Interviewer: One loop of our target carries a tyrosine, just after an arginine and a histidine. What protein is this?

Designer: A thiamine phosphate synthase/TenI domain-containing protein from Sphingomonadaceae. The structures and every verdict on binding here come from computation, not experiment.

Interviewer: The target sequence is: MANLNRNIDPRRHAWLMTDPRIDDALFATLRALPPGAGVVFRHYDLSRGERHRLFLRVRRLAQARGLRISAGGGLPGAPAHGGPRAATYPVHDRRQAVAARRAGATWLFVSPVHATRSHPGTTPLGIRRAVALAQGGGGRRVALGGMTAARWLRLRYYGFDGWAAIDGLTAR

The starting nanobody is: QVQLVESGGGLVQAGGSLRLSCAASGFTISSDIVAWYRQAPGKEREWVAAISPNGGSTKYADSVKGRFTISRDNAKNTVYLQMNSLKPEDTAVYYCYVSSDGDYWGQGTQVTVSA

Structure prediction before any mutation:
């Protein structure tokens, strides 16, 4: 599939999964994302007030840069990530793919597609199972887990509209 | 198959105790922050507690400080929430959450605290 991807900027199809491990690089990473990219705000280790204050800063930057945004845990001011009526939905198996359809989710985040060093005891889905899960639901598909731009450029032809990463998108 | 399973919920009288468990299968959580959330009927999901991967840092919502203790046993791939001195306002479905490569939420376990 070489050369069909020359005019595609993979970063316009990327979603940043925010994480405390990004730490100081969070806002630099967000500023480096082009319009059309997305962010899933997580930070579930913060108290409600701390999390809400950080979210408002992230949302302001996302709006200014034309980024899509969703948030876990039902934060006001963003579409939800996961749960009933979620806009973005984490999918790790067929049961969750069905739940995502019931929720009416626009974006299904299929993970983990590839192995990562951070989770050596976790068996990834692998490409075949990830593609199969991507076919079983409505909406658009995002590949997550060990993803890079190069890996997404191969998967896009199998129905993956985007890719997501923590480390692979972090400005360093 | 990849899943988080909460257990240990139930009905308890005010002042009582419960211990919740969140066991991961199909993936390892020892490198991940784990949090407990709860959701009462008609309310938004509320953060309760969080624990670092090595267990050295714990955080609690003000409403549960001194009553709840989060802990982990990485050898068993499990996180616990010890809930003491329970109050009726603690009544909720309790969820565990793991921020691994993806987001993992459990299905929840009901805790009901009667007056």
């Amino acid at each position: 599939m070489a050369n069909l991807n020359r005019n595609i900027d993979p970063r316009r199809h990327a979603w940043l999964m925010t994480d405390p491990r990004i730490d100081d690089a969070l806002f630099a990473t967000l500023r480096a994302l082009p319009p059309g990219a997305g962010v899933v705000f997580r930070h579930y280790d913060l108290s409600r007030g701390e999390r809400h204050r950080l979210f408002l800063r992230v949302r302001r930057l996302a709006q200014a840069r034309g980024l899509r945004i969703s948030a876990g845990g039902g934060l006001p001011g963003a579409p939800a990530h996961g749960g009933p009526r979620a806009a973005t939905y984490p999918v790790h198996d067929r049961r969750q793919a069905v739940a995502a359809r019931r929720a009416g989710a626009t974006w299904l985040f299929v993970s983990p597609v590839h192995a990562t060093r951070s989770h050596p005891g976790t068996t990834p889905l692998g490409i075949r199972r990830a593609v199969a899960l991507a076919q079983g639901g409505g909406g658009r598909r995002v590949a997550l887990g060990g993803m890079t731009a190069a890996r997404w450029l191969r998967l896009r032809y199998y129905g993956f509209d985007g890719w997501a990463a923590i480390d692979g998108l972090t400005a360093r | 198959q990849v899943q988080l399973v909460e257990s240990g919920g139930g009905l308890v009288q005010a002042g009582g105790s419960l211990r919740l468990s969140c066991a991961a299968s199909g993936f390892t959580i020892s490198s991940d922050i784990v949090a407990w959330y709860r959701q009462a009927p008609g309310k938004e999901r509320e953060w309760v507690a969080a624990i670092s991967p090595n267990g050295g840092s714990t955080k609690y919502a003000d409403s549960v400080k001194g009553r709840f203790t989060i802990s982990r046993d990485n050898a068993k791939n499990t996180v616990y929430l010890q809930m003491n001195s329970l109050k009726p306002e603690d009544t909720a479905v309790y969820y565990c959450y793991v921020s691994s490569d993806g987001d993992y939420w459990g299905q929840g376990t009901q805790v009901t605290v009667s007056a």

Numbering runs straight along each chain, with no antibody scheme. Each round compares a replacement with the parent, the best design so far. Would G to F at position 102, in CDR3, hurt the binder's grip?

Designer: Yes, it is predicted to weaken binding. Neither design settles into a reliable pose, so no contacts explain why.

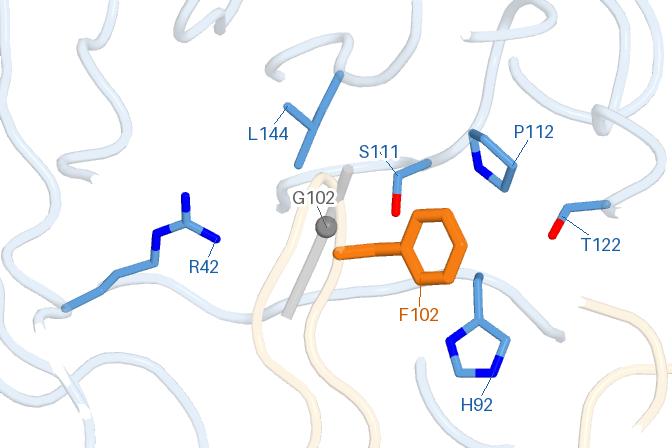
G to F at binder position 102, with the old side chain gray, the new one orange, and target residues including R42, H92 and P112 blue. Each close-up shows one of several predicted models, with close polar atoms joined by dashes; the text counts only contacts that most of the models share.

Interviewer: Is D to F at position 103, also in CDR3, better, worse or the same?

Designer: Worse, in the prediction. An aromatic ring displaces a negative charge, but the binder's placement is uncertain with either.

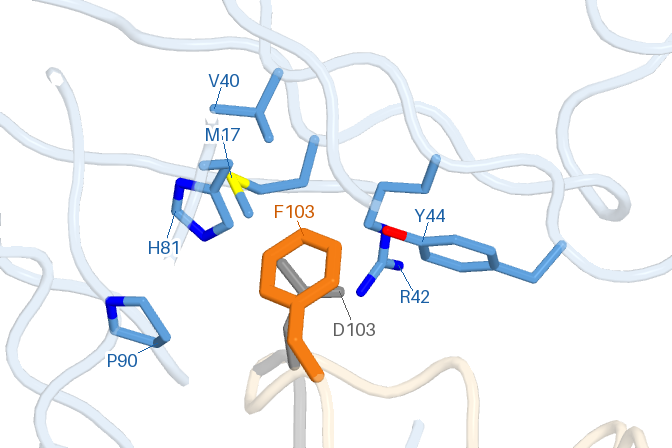
D to F at binder position 103, with target R42, Y44 and H81.

Interviewer: What's S to R at position 99, in the same loop, likely to do to binding?

Designer: Likely diminish it. Arginine adds length and positive charge, and the model still finds no convincing way to dock.

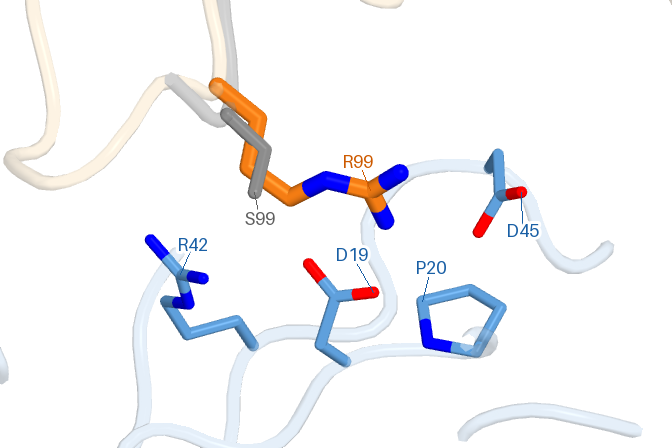
S to R at binder position 99, with target D19, R42 and D45.

Interviewer: Does D to Y at position 101, in CDR3, compromise recognition?

Designer: Yes, predicted recognition suffers. A small acid becomes a bulky aromatic, with no dependable pose to interpret.

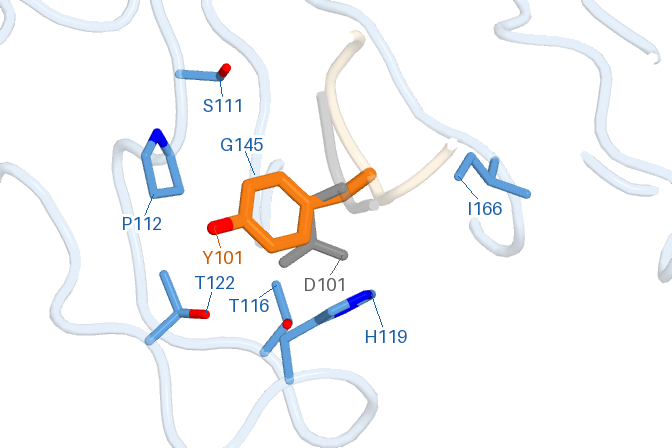
D to Y at binder position 101, with target T116, H119 and I166.

Interviewer: Does S to Q at position 99 strengthen binding?

Designer: Yes, it strengthens predicted binding, and a credible pose appears. Q99 hydrogen bonds to the backbone of target T18, H43 and Y44 and rests against R42. Its neutral amide plausibly reaches groups that serine cannot, without bringing arginine's positive charge next to R42. This becomes the parent.

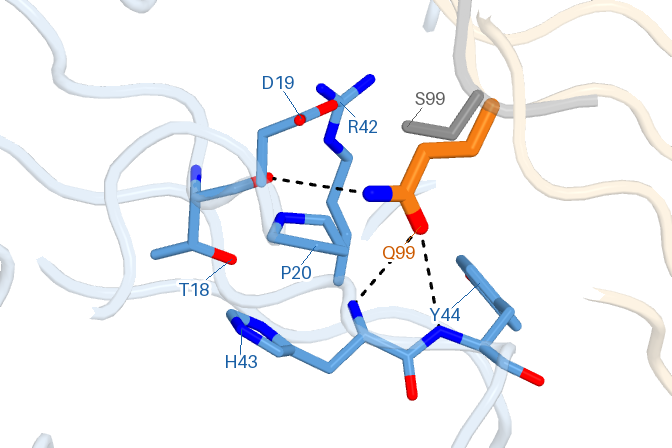
S to Q at binder position 99, with target T18, R42, H43 and Y44.

Interviewer: With Q99 in place, would G to F at position 102 hurt the grip?

Designer: No, the model has it improving greatly. The glycine made a backbone hydrogen bond to target R42, whereas the ring nestles against H92, S111, P112, T122 and L144. Binder V2 gains contact with target H92 and P112, and binder A35 with Y44. Some contacts go: Q99's bond to target T18, D101's backbone bond to R42, and D103's packing on P90.

The ring probably fills space that glycine leaves empty. Since this same replacement loses ground in the starting design, its benefit seems to depend on Q99 establishing a pose. F102 is carried forward.

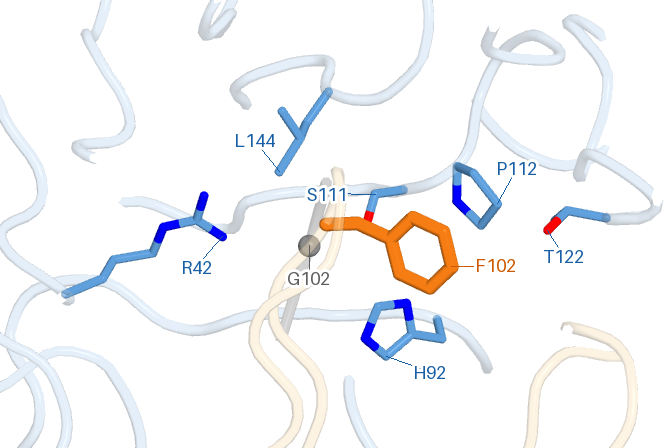
G to F at binder position 102, with target H92, S111, P112, T122 and L144.

Interviewer: How does F to W at position 27, in CDR1, compare with that parent?

Designer: Better, as modelled. Either ring lies against target T122, and the differences show elsewhere. Binder W105, in the framework, picks up target Y44 and G72, while F102 leaves T122 and D103 stops packing against H81. The larger ring may shift how the binder sits. W27 joins the parent.

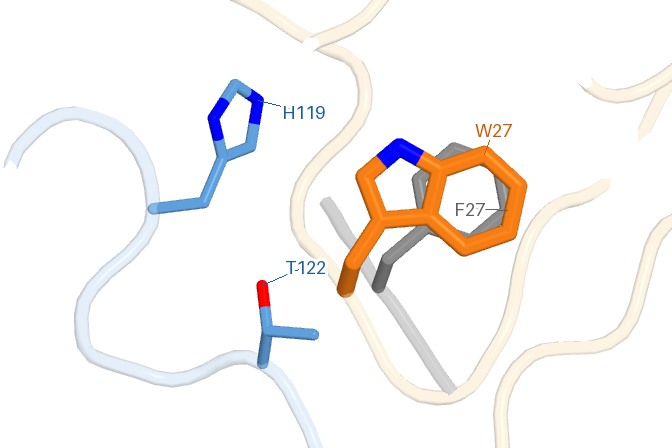
F to W at binder position 27, with target H119 and T122.

Interviewer: What's D to E at position 103 likely to do?

Designer: Likely diminish binding sharply. In the parent, D103 forms a salt bridge with target R42, hydrogen bonds to Y44 and H81, and uses its backbone to bond to H92. Glutamate lies against R42 and H81 but keeps only the H81 bond.

Binder Y104 gains a hydrogen bond to target D93. However, binder V2 loses its packing on target P112, and G26 and S31 lose hydrogen bonds to T123 and H119. The charge is unchanged, so the extra length is the probable problem.

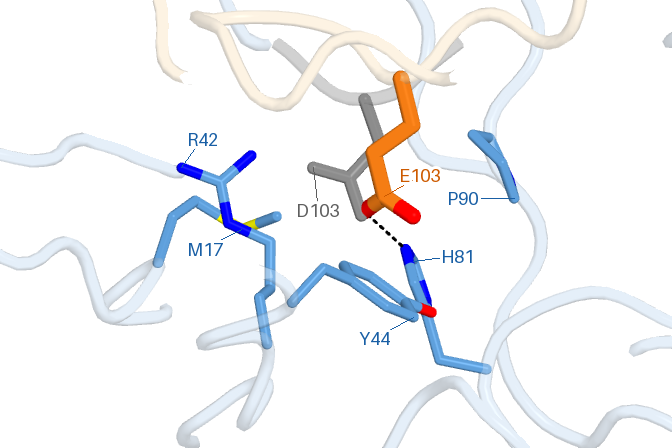
D to E at binder position 103, with target R42, Y44 and H81.

Interviewer: Does G to Q at position 26, in CDR1, compromise recognition?

Designer: Yes, severely, according to the prediction. The backbone hydrogen bond to the backbone of target T123 survives, and binder W105 loses touch with target G72. That hardly explains so large a drop. Perhaps the loop needs a backbone shape that glycine adopts more easily.

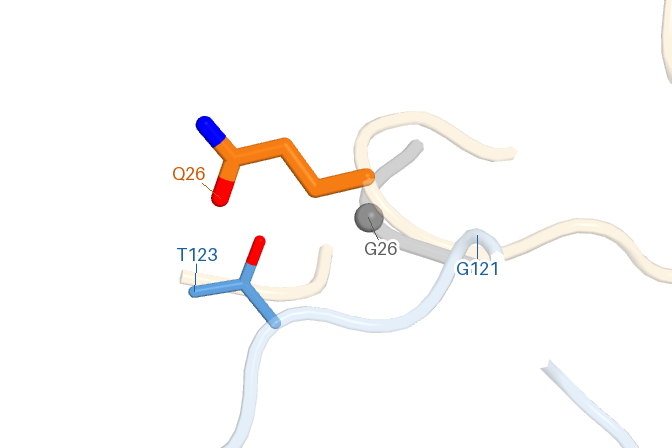
G to Q at binder position 26, with target G121 and T123.

Interviewer: Does D to K at position 103 strengthen binding?

Designer: No, predicted binding gets much weaker, and the pose becomes unreliable. Lysine puts a positive charge where aspartate paired with target R42, so repulsion is a reasonable suspect, along with its length.

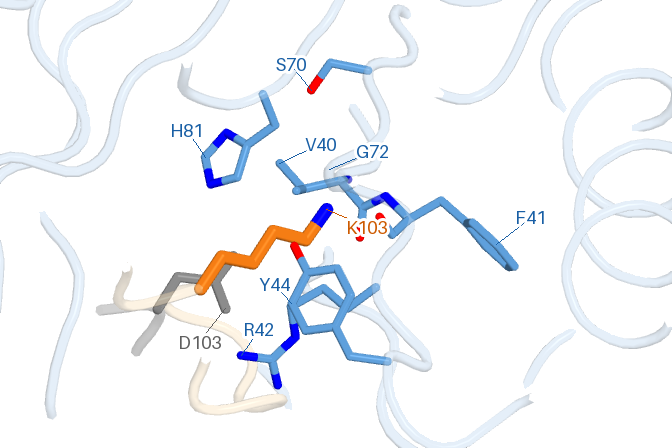
D to K at binder position 103, laid onto the parent's pose, with target R42, Y44 and H81.

Interviewer: Would Y to F at position 97, in CDR3, hurt the grip?

Designer: Yes, it is expected to weaken binding greatly. Tyrosine lies against target Y44 and G73, while phenylalanine reaches only Y44. Binder V2, G26 and S31 also lose their links to target P112, T123 and H119. Only a hydroxyl is removed, and no hydrogen bond from it to the target is evident, so it may help seat the binder through its fit.

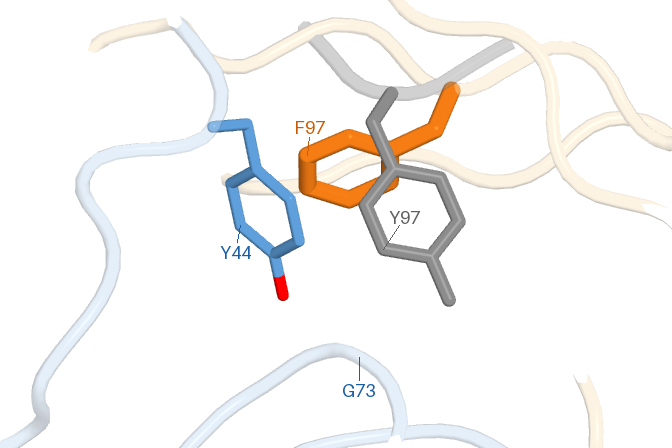
Y to F at binder position 97, with target Y44 and G73.

Interviewer: Is T to K at position 28, in CDR1, better, worse or the same?

Designer: About the same in the model. Both side chains only graze target H119, which presumably leaves room for the added length and charge. The parent keeps its threonine.

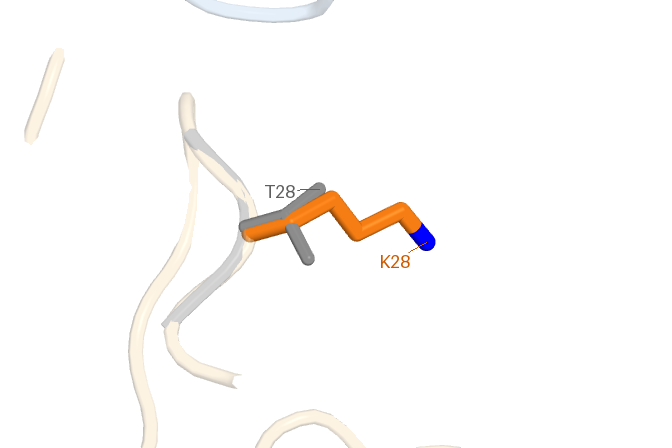
T to K at binder position 28, with no target residue close enough to be drawn.

Interviewer: What's D to H at position 103 likely to do?

Designer: Likely diminish binding a great deal, with no trustworthy pose left. Histidine can form hydrogen bonds, but it is bulkier than aspartate and offers target R42 no negative charge.

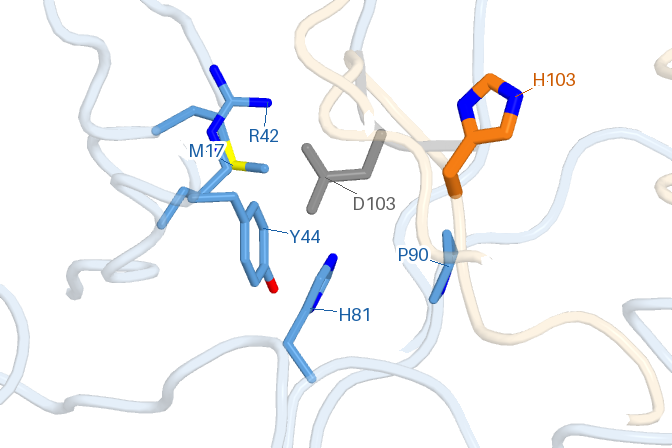
D to H at binder position 103, with target R42, Y44 and H81.

Interviewer: Does D to N at position 32, in CDR1, compromise recognition?

Designer: Yes, predicted recognition falls steeply, and the docking becomes uncertain. D32 hydrogen bonds to target H119. Asparagine is nearly the same size, but it drops the charge and swaps an accepting oxygen for a donor group. That suggests this spot needs the carboxylate itself.

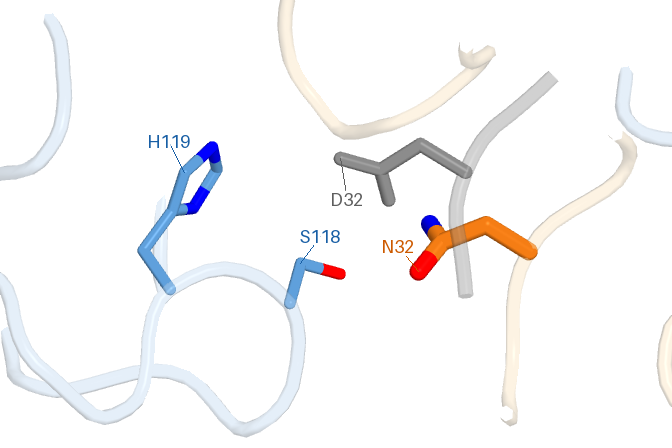
D to N at binder position 32, with target S118 and H119.

Interviewer: Does D to E at position 101 strengthen binding?

Designer: No, modelled binding is far weaker. D101 makes a salt bridge with target R21 and hydrogen bonds to T116, S118 and H119. Glutamate still packs on T116, but gives up those bonds to touch I166 and bond to the backbone of G146. Binder V2, G26 and S31 again come away from target P112, T123 and H119. The longer side chain apparently overshoots a polar cluster that suits aspartate.

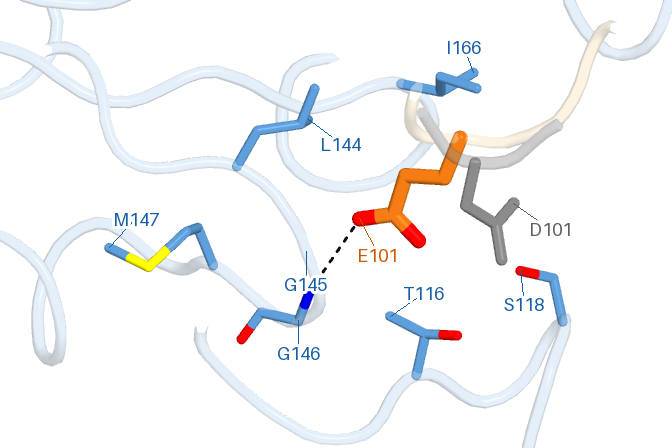
D to E at binder position 101, with target T116, S118, G146 and I166.

Interviewer: Would D to Y at position 103 hurt the grip?

Designer: Yes, predicted binding weakens greatly. The ring presses against target R42, Y44, H81 and P90, but aspartate's salt bridge and hydrogen bonds are gone. Binder G26 also loses its bond to target T123, and S31 and S100 theirs to H119. Packing seems a poor substitute here for a short, well-placed acid.

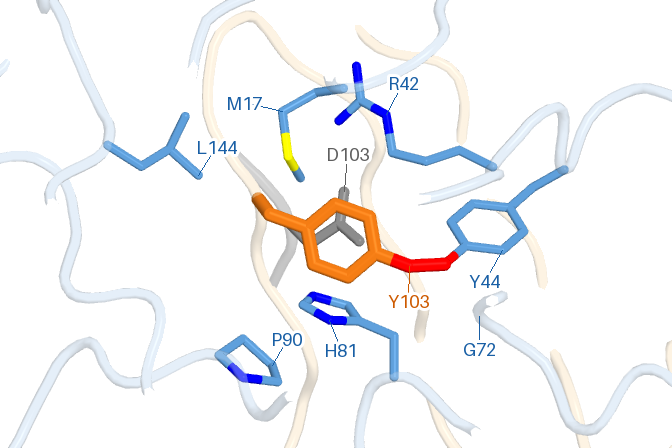
D to Y at binder position 103, with target R42, Y44, H81 and P90.

Interviewer: Which design comes out best overall?

Designer: The one with W27, Q99 and F102. It has a confidently modelled interface and is predicted to bind far better than the start.

Its sequence is: QVQLVESGGGLVQAGGSLRLSCAASGWTISSDIVAWYRQAPGKEREWVAAISPNGGSTKYADSVKGRFTISRDNAKNTVYLQMNSLKPEDTAVYYCYVQSDFDYWGQGTQVTVSA

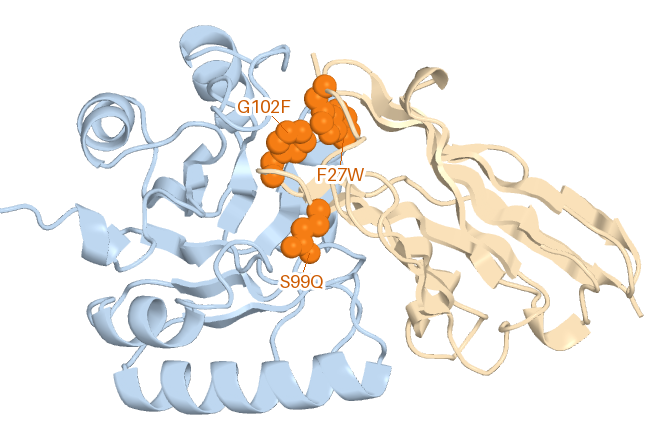
The final complex, with the target pale blue, the binder pale orange, and side chains that differ from the start as orange spheres.

Interviewer: So what does this target want from a binder?

Designer: The predictions favor a CDR3 that combines precise polar contacts with aromatic packing. Glutamine at 99 reaches the backbone of target H43 and Y44, and with it present, phenylalanine at 102 fits against H92, P112 and L144. Aspartates at 101 and 103 pair with target R21 and R42. Tyrosine at 97 lies against target Y44, as do framework Y37 and W105, though those two go unvaried.

In CDR1, the predictions favor glycine at 26, tryptophan at 27 against target T122, and aspartate at 32 for H119, while position 28 tolerates lysine. They argue against lengthening either CDR3 aspartate, putting a ring or a positive charge at 103, neutralizing D32, or removing the hydroxyl of Y97.